# Designing a minibinder against the CmeABC regulator

The target is the TetR-family transcriptional regulator of the CmeABC multidrug efflux system from Campylobacter.

Target sequence: MAISEKGKKRYELIVKTALELFLKNGYEKTSLSDIVAISGGSLASIYTFFESKEGLFQAIIEQEIDALIKEVDERIDLKISHSLEEFLTKFATIIFSIICTKKNISLGRIMISESSKNGGSLGRVFLDQILNRIDLVLINFFRKR

Starting binder: MSARDRRGIERQQREFRRQERNASSSRERAFFRFMVELLDHVKGESSEEDTRRALLDVLRALA

Predicted complex (target, then binder):
């Protein structure tokens, strides 16, 4: 979907608000109405951007992956040359430190719970989302060598 | 993937396997196992299902 700059700011505010509420009050207890009451906007805009509460959670995961990749870029400085061993050691260290944060442990619990529902298909979507982005970082490093 | 890069990955996988064996916590063991599986996937030697399961094991160990 093409999104204006104003719509982009609304999208980002909804994602930020949802993350905060999911972490504070729990995923199942937080409704889309609860989110809109804080973020502003309308239920219609949430359905337009995200289609569902599950789609909103997918957007949260995508934002957190983007932040992870940004941190990898900042801490490794992918613009300079690294030996393969140096890169993989730093990559593993950074990934581990990020996934062990309170925020990401809590998001992981949500993903585990959602993996147990409806035959596990939504949990596979979340895990594939993470893996596809992580794979891309590694593939790009090897492509440049 | 070059043969040089493949050999480098395999050297690093041996190090991650050593770290897995020596890990003091289940979260560290799961993470190093995931790193090995991820690198197998980069080499084209692991299925998406196996890599996904390894990541899920990390998340379970953290929970």
């Amino acid at each position: 979907m093409a999104i204006s700059e104003k719509g982009k700011k609304r999208y980002e505010l909804i994602v930020k608000t949802a993350l905060e509420l999911f972490l504070k009050n729990g995923y199942e207890k937080t409704s889309l109405s609860d989110i809109v009451a804080i973020s502003g906007g309308s239920l219609a805009s949430i359905y337009t951007f995200f289609e569902s509460k599950e789609g909103l959670f997918q957007a949260i995961i995508e934002q957190e992956i983007d932040a992870l990749i940004k941190e990898v870029d900042e801490r490794i400085d992918l613009k300079i040359s690294h030996s393969l061993e140096e890169f993989l050691t730093k990559f593993a260290t950074i990934i581990f430190s990020i996934i062990c944060t309170k925020k990401n442990i809590s998001l992981g619990r949500i993903m585990i719970s959602e993996s147990s529902k409806n035959g596990g298909s939504l949990g596979r979507v979340f895990l594939d989302q993470i893996l596809n982005r992580i794979d891309l970082v590694l593939i790009n490093f090897f492509r440049k060598r | 993937m070059s043969a040089r890069d493949r050999r480098g990955i395999e050297r690093q996988q041996r190090e991650f396997r050593r770290q897995e064996r020596n890990a003091s916590s289940s979260r560290e063991r799961a993470f190093f196992r995931f790193m090995v599986e991820l690198l197998d996937h980069v080499k084209g030697e692991s299925s998406e299902e196996d890599t996904r399961r390894a990541l899920l094991d990390v998340l379970r160990a953290l929970a």

All structures and outcomes here are computed rather than measured, with a score for the predicted interface deciding each comparison.

## Around binder helix 2

Trial 1 takes the starting binder as the reference and makes F31Y, M35F and V42F in helix 2 and L56I in helix 3. The modelled interface deteriorates. Helix 2 gains aromatic bulk, but neither design has a reliable position on the target, so contacts cannot explain the result.

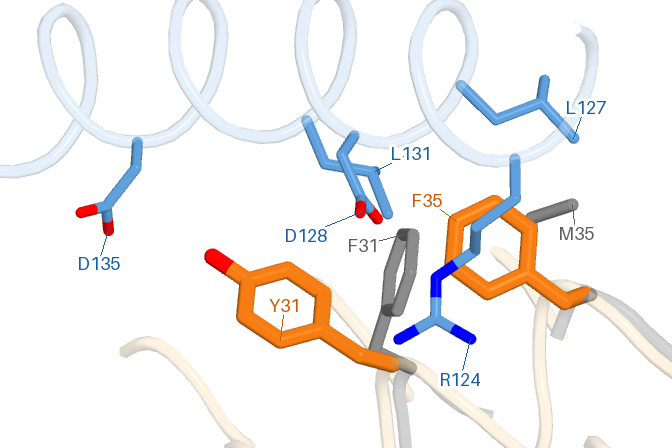
F31Y and M35F near target Arg124, Leu127, Asp128, Leu131 and Asp135, with the old binder overlaid on the new pose (old side chains gray, new ones orange, target residues blue). Each close-up shows one of several predicted models, with close polar atoms joined by dashes; the text goes by what most predictions agree on, which may be fewer bonds.

Trial 2 swaps two helix 2 side chains through F31L and L38F, and is inferior by the score. The aromatic ring moves about two turns along the helix, and the binder's placement stays uncertain.

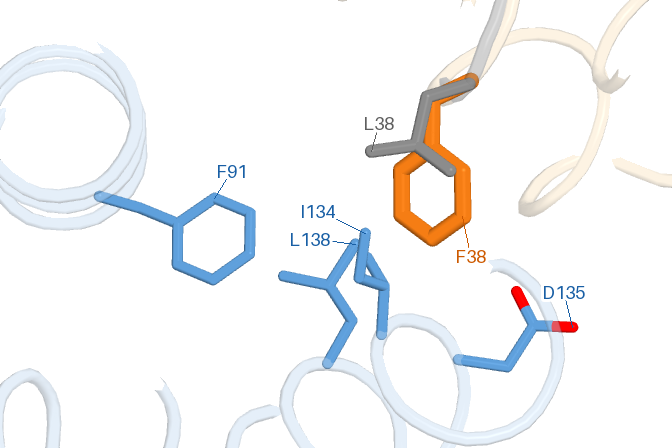
L38F with target Phe91, Ile134, Asp135 and Leu138.

## The binder's ends and helices

Trial 3 combines M1A at the N terminus with G8F in helix 1. The modelled interface deteriorates. A large ring replaces flexible glycine, but no dependable pose emerges to show what it touches.

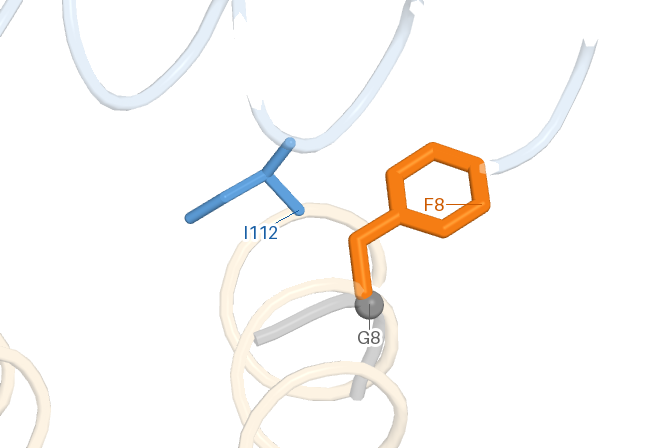
G8F near target Ile112, with the old binder superimposed on the new pose.

Trial 4, with F16K in helix 1 and A63Y at the C terminus, is inferior by the score. It trades a hydrophobic ring for a positive charge and adds a terminal aromatic, without settling the binder's position.

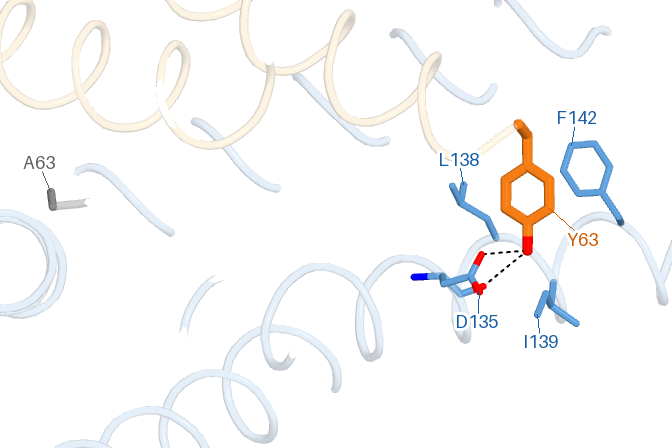
A63Y near target Asp135, Leu138, Ile139 and Phe142, with the old binder overlaid.

In trial 5, F34E in helix 2 accompanies R52L in helix 3, and the modelled interface deteriorates. One position gains a charge and the other loses one. The pose is too uncertain to show which matters.

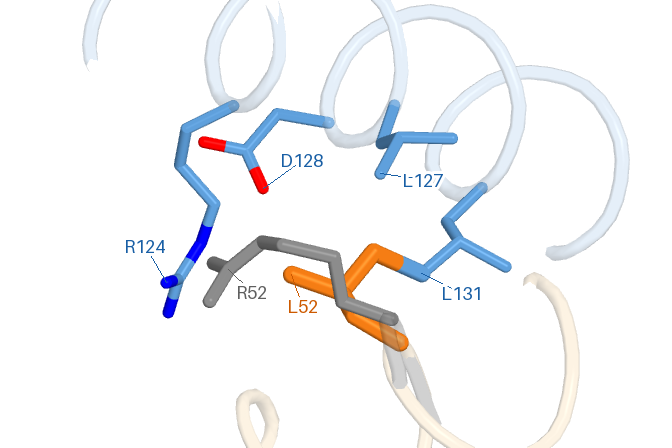
R52L with target Arg124, Leu127, Asp128 and Leu131.

Trial 6 makes M1F at the N terminus, plus D5Y, H41R and L55F in helices 1, 2 and 3 respectively. It scores below the reference. Three new aromatics and an arginine yield no trustworthy contacts.

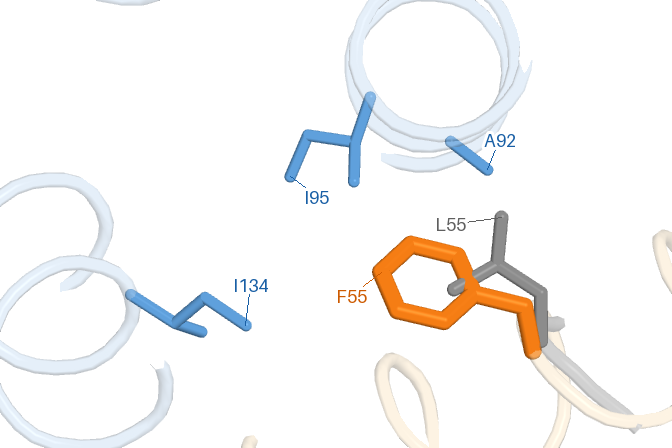
L55F near target Ala92, Ile95 and Ile134, with the old binder overlaid.

Trial 7 pairs F16R in helix 1 with L62V in helix 3, and the modelled interface deteriorates. Both changes reduce hydrophobic surface, though the unresolved placement leaves the cause open.

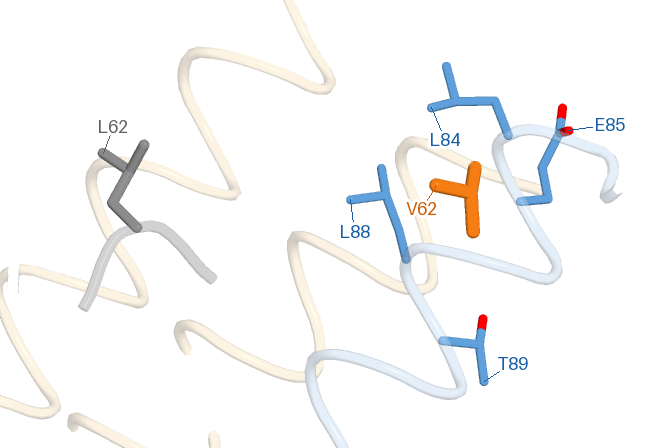
L62V near target Leu84, Glu85, Leu88 and Thr89, with the old binder superimposed.

## Binder position 31 and the C-terminal region

Trial 8 makes F31Y in helix 2 and R53D in helix 3. The result is inferior by the score. One change adds a hydroxyl and the other reverses a charge, but neither can be tied to a target contact.

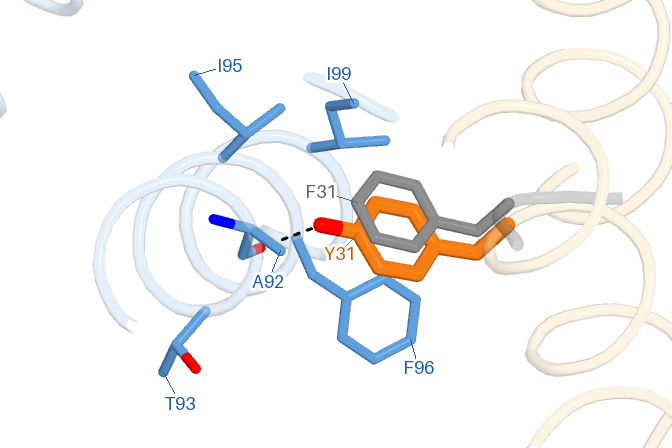
F31Y with target Ala92, Thr93, Ile95, Phe96 and Ile99.

With I9P in helix 1 and R27L, E28V and F31L in helix 2, trial 9 scores below the reference. Proline tends to disrupt helices and may contribute, but it is not tested alone and the pose remains unreliable.

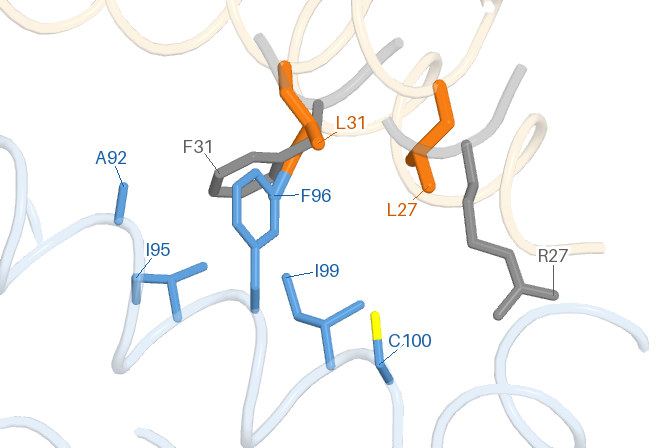
F31L and R27L with target Ala92, Ile95, Phe96, Ile99 and Cys100.

Trial 10 brings together Q12R in helix 1, F31G and L38A in helix 2, and terminal A63M. The score is essentially unchanged, and the reference stays. Removing two large hydrophobic side chains may cost little because there is no well-defined interface to lose.

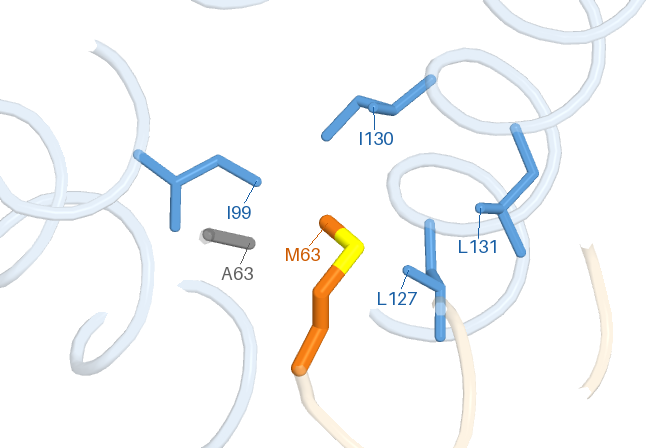
A63M near target Ile99, Leu127, Ile130 and Leu131, with the old binder overlaid.

Trial 11 places D5Y, F31R and L59F in helices 1, 2 and 3 respectively, along with terminal A63V. The modelled interface deteriorates. Position 31 becomes charged while the others gain hydrophobic bulk, again without a credible pose.

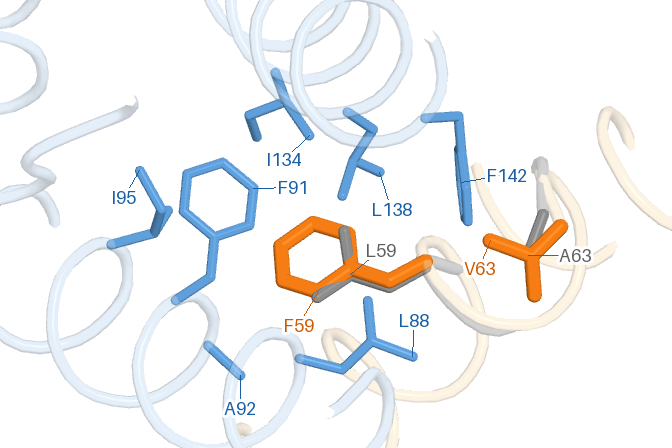
L59F and A63V near target Leu88, Phe91, Ile95, Ile134, Leu138 and Phe142, with the old binder superimposed.

Trial 12, M35K in helix 2 with terminal A63L, is inferior by the score. Lysine puts a charge where methionine is nonpolar, but there are no firm contacts to interpret. The starting binder remains the reference.

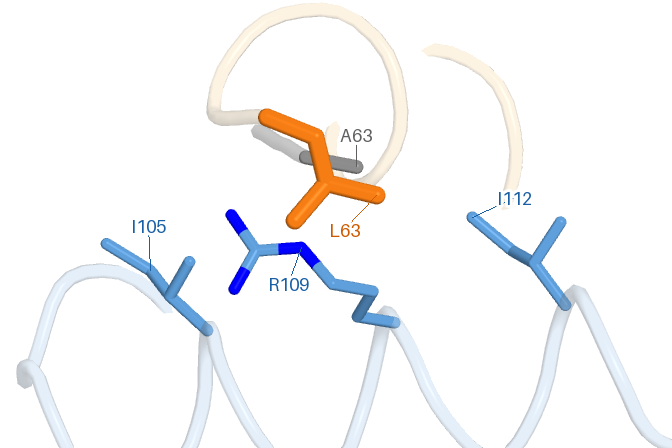
A63L with target Ile105, Arg109 and Ile112.

## Along the faces of the binder helices

Trial 13 makes G8F in helix 1 and R27V, L38K and V42L in helix 2. The modelled interface improves greatly, and all four changes enter the reference.

The binder now has a well-defined pose. Its Phe8 lies against target Leu84, Glu85 and Leu88, its Val27 meets target Phe96, and its Leu42 rests on target Leu138 and Phe142. Binder Lys38 touches target Ile134 and forms a salt bridge with neighbouring Asp135. Lysine plausibly suits this spot because its hydrocarbon stem can cover a nonpolar residue while its tip reaches the acid. No single change can take the credit, and G8F also appears in the inferior design of trial 3.

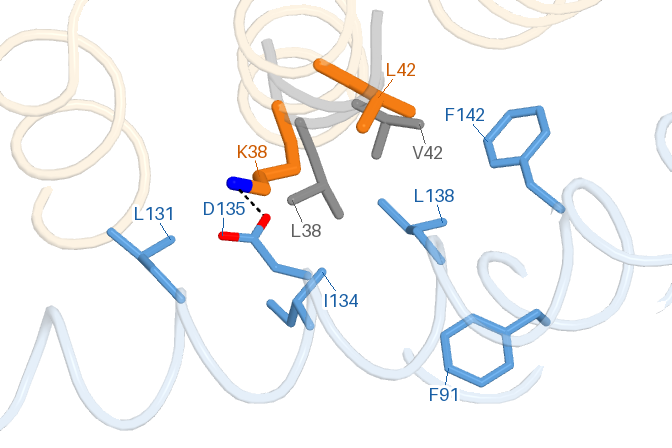
L38K and V42L with target Phe91, Leu131, Ile134, Asp135, Leu138 and Phe142.

Trial 14 introduces Q12F in helix 1 and F31Y in helix 2. It is far inferior by the score, and neither change is kept.

In the reference, binder Gln12 touches target Leu88 and hydrogen-bonds to Thr89. Phe12 contacts both of these and Glu85, but its ring cannot make that bond. Binder Phe31 sits on target Ala92, Ile95 and Phe96, whereas Tyr31 gains a hydrogen bond to the Ala92 backbone and loses Ile95. Elsewhere, binder Phe34 parts from target Ile134, and binder Asp5 gains a salt bridge to target Arg145. The missing Thr89 bond and reduced hydrophobic packing by helix 2 are both plausible causes, which this trial cannot separate.

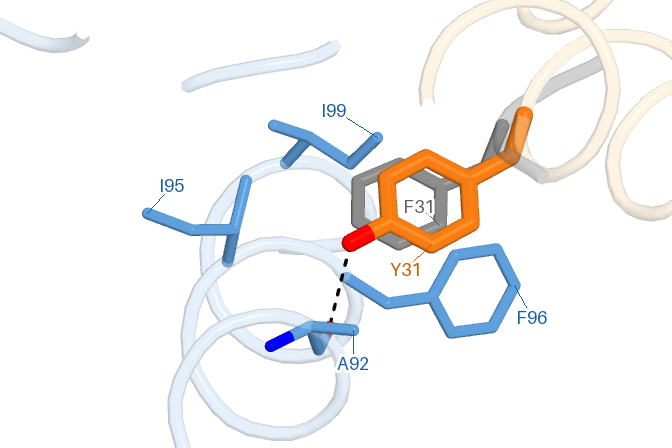
F31Y with target Ala92, Ile95, Phe96 and Ile99.

Trial 15 pairs F8A in helix 1 with E48Q in helix 3. It is superior by the score and becomes the reference.

Binder Ala8 keeps only target Leu84 among the ring's former partners, but binder Ile9 now reaches Leu84 too, and binder Phe16 reaches target Leu88. Binder Asp5 exchanges its contact with target Phe142 for a salt bridge to Arg145. The smaller side chain may let the rest of helix 1 settle against the target.

Binder Glu48 has no consistent partner, while Gln48 lies against target Asp128 and hydrogen-bonds to both it and Asn132. A neutral amide can donate hydrogen bonds to an aspartate that would repel glutamate. Either change, or both, could account for the gain.

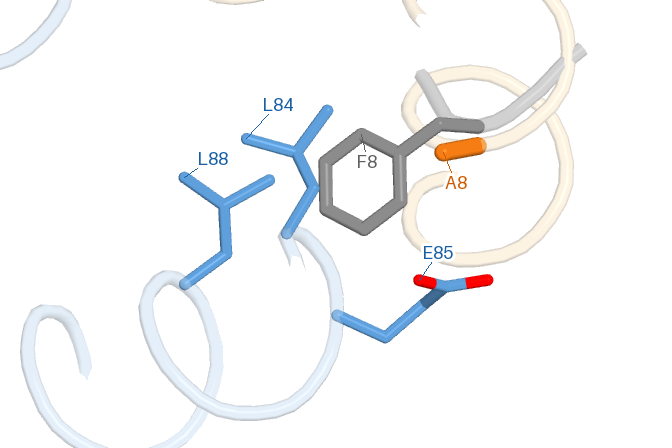
F8A with target Leu84, Glu85 and Leu88.

Trial 16 makes Q12N in helix 1 and F31W in helix 2. The score holds about level, so the reference is retained.

Like glutamine, binder Asn12 touches target Glu85 and Leu88 and hydrogen-bonds to Thr89, and it adds a bond to the Glu85 backbone. Binder Trp31 keeps target Ala92, Ile95 and Phe96 and bonds to the Ala92 backbone, but lacks the Ile99 contact that Phe31 makes in this reference. Binder Arg11 and Met35 gain packing against target Glu85 and Phe91 respectively, binder Phe16 shifts from target Leu88 to Thr89, and binder Ile9 loses target Leu84 and Phe142.

These gains and losses may cancel. Unlike trial 14, this pair preserves the Thr89 bond and the Ile95 contact, suggesting that one or both matter.

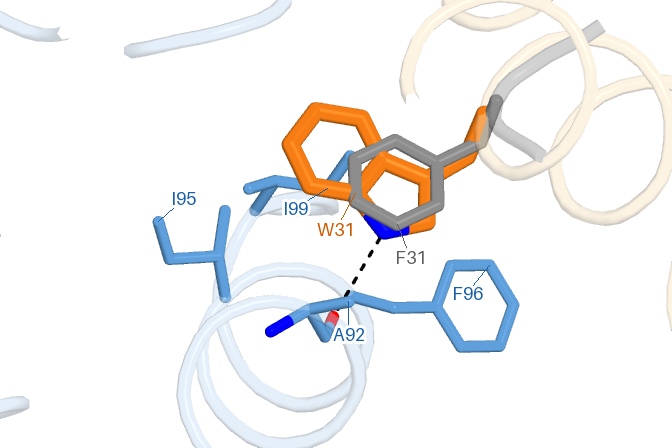
F31W with target Ala92, Ile95, Phe96 and Ile99.

## The whole interface

The best design comes from trial 15. It carries G8A, R27V, L38K, V42L and E48Q relative to the start, is far superior to it by the score, and has a confidently predicted interface.

Final binder: MSARDRRAIERQQREFRRQERNASSSVERAFFRFMVEKLDHLKGESSQEDTRRALLDVLRALA

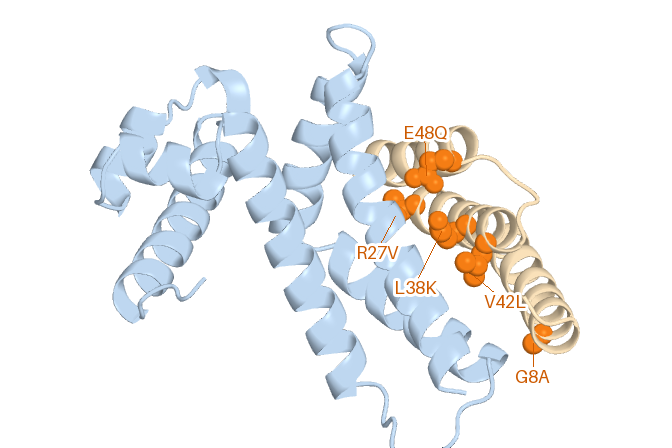
The final complex, with the target pale blue, the binder pale orange and side chains that differ from the start as orange spheres.

The predictions favor hydrophobic contacts from all three binder helices. In helix 1, Ala8, Ile9 and Phe16 cover target Leu84 and Leu88. In helix 2, Val27 and Phe31 meet the patch around target Phe96, Phe34 meets target Leu131 and Ile134, and Leu42 meets target Leu138 and Phe142. In helix 3, leucines 55, 56, 59 and 62 span a surface including target Leu127, Ile112 and Ile99.

They also favor matched polar groups on the binder: an amide at 12 for target Thr89, lysine at 38 for Asp135, and glutamine at 48 for Asp128 and Asn132. Binder Asp5, Arg11 and Arg52 add salt bridges to target Arg145, Glu85 and Asp128 respectively.

Because every trial combines changes, advice on single positions is an inference. On that basis, the predictions favor keeping position 8 small, avoiding an acid at 48, and avoiding phenylalanine at 12 together with tyrosine at 31.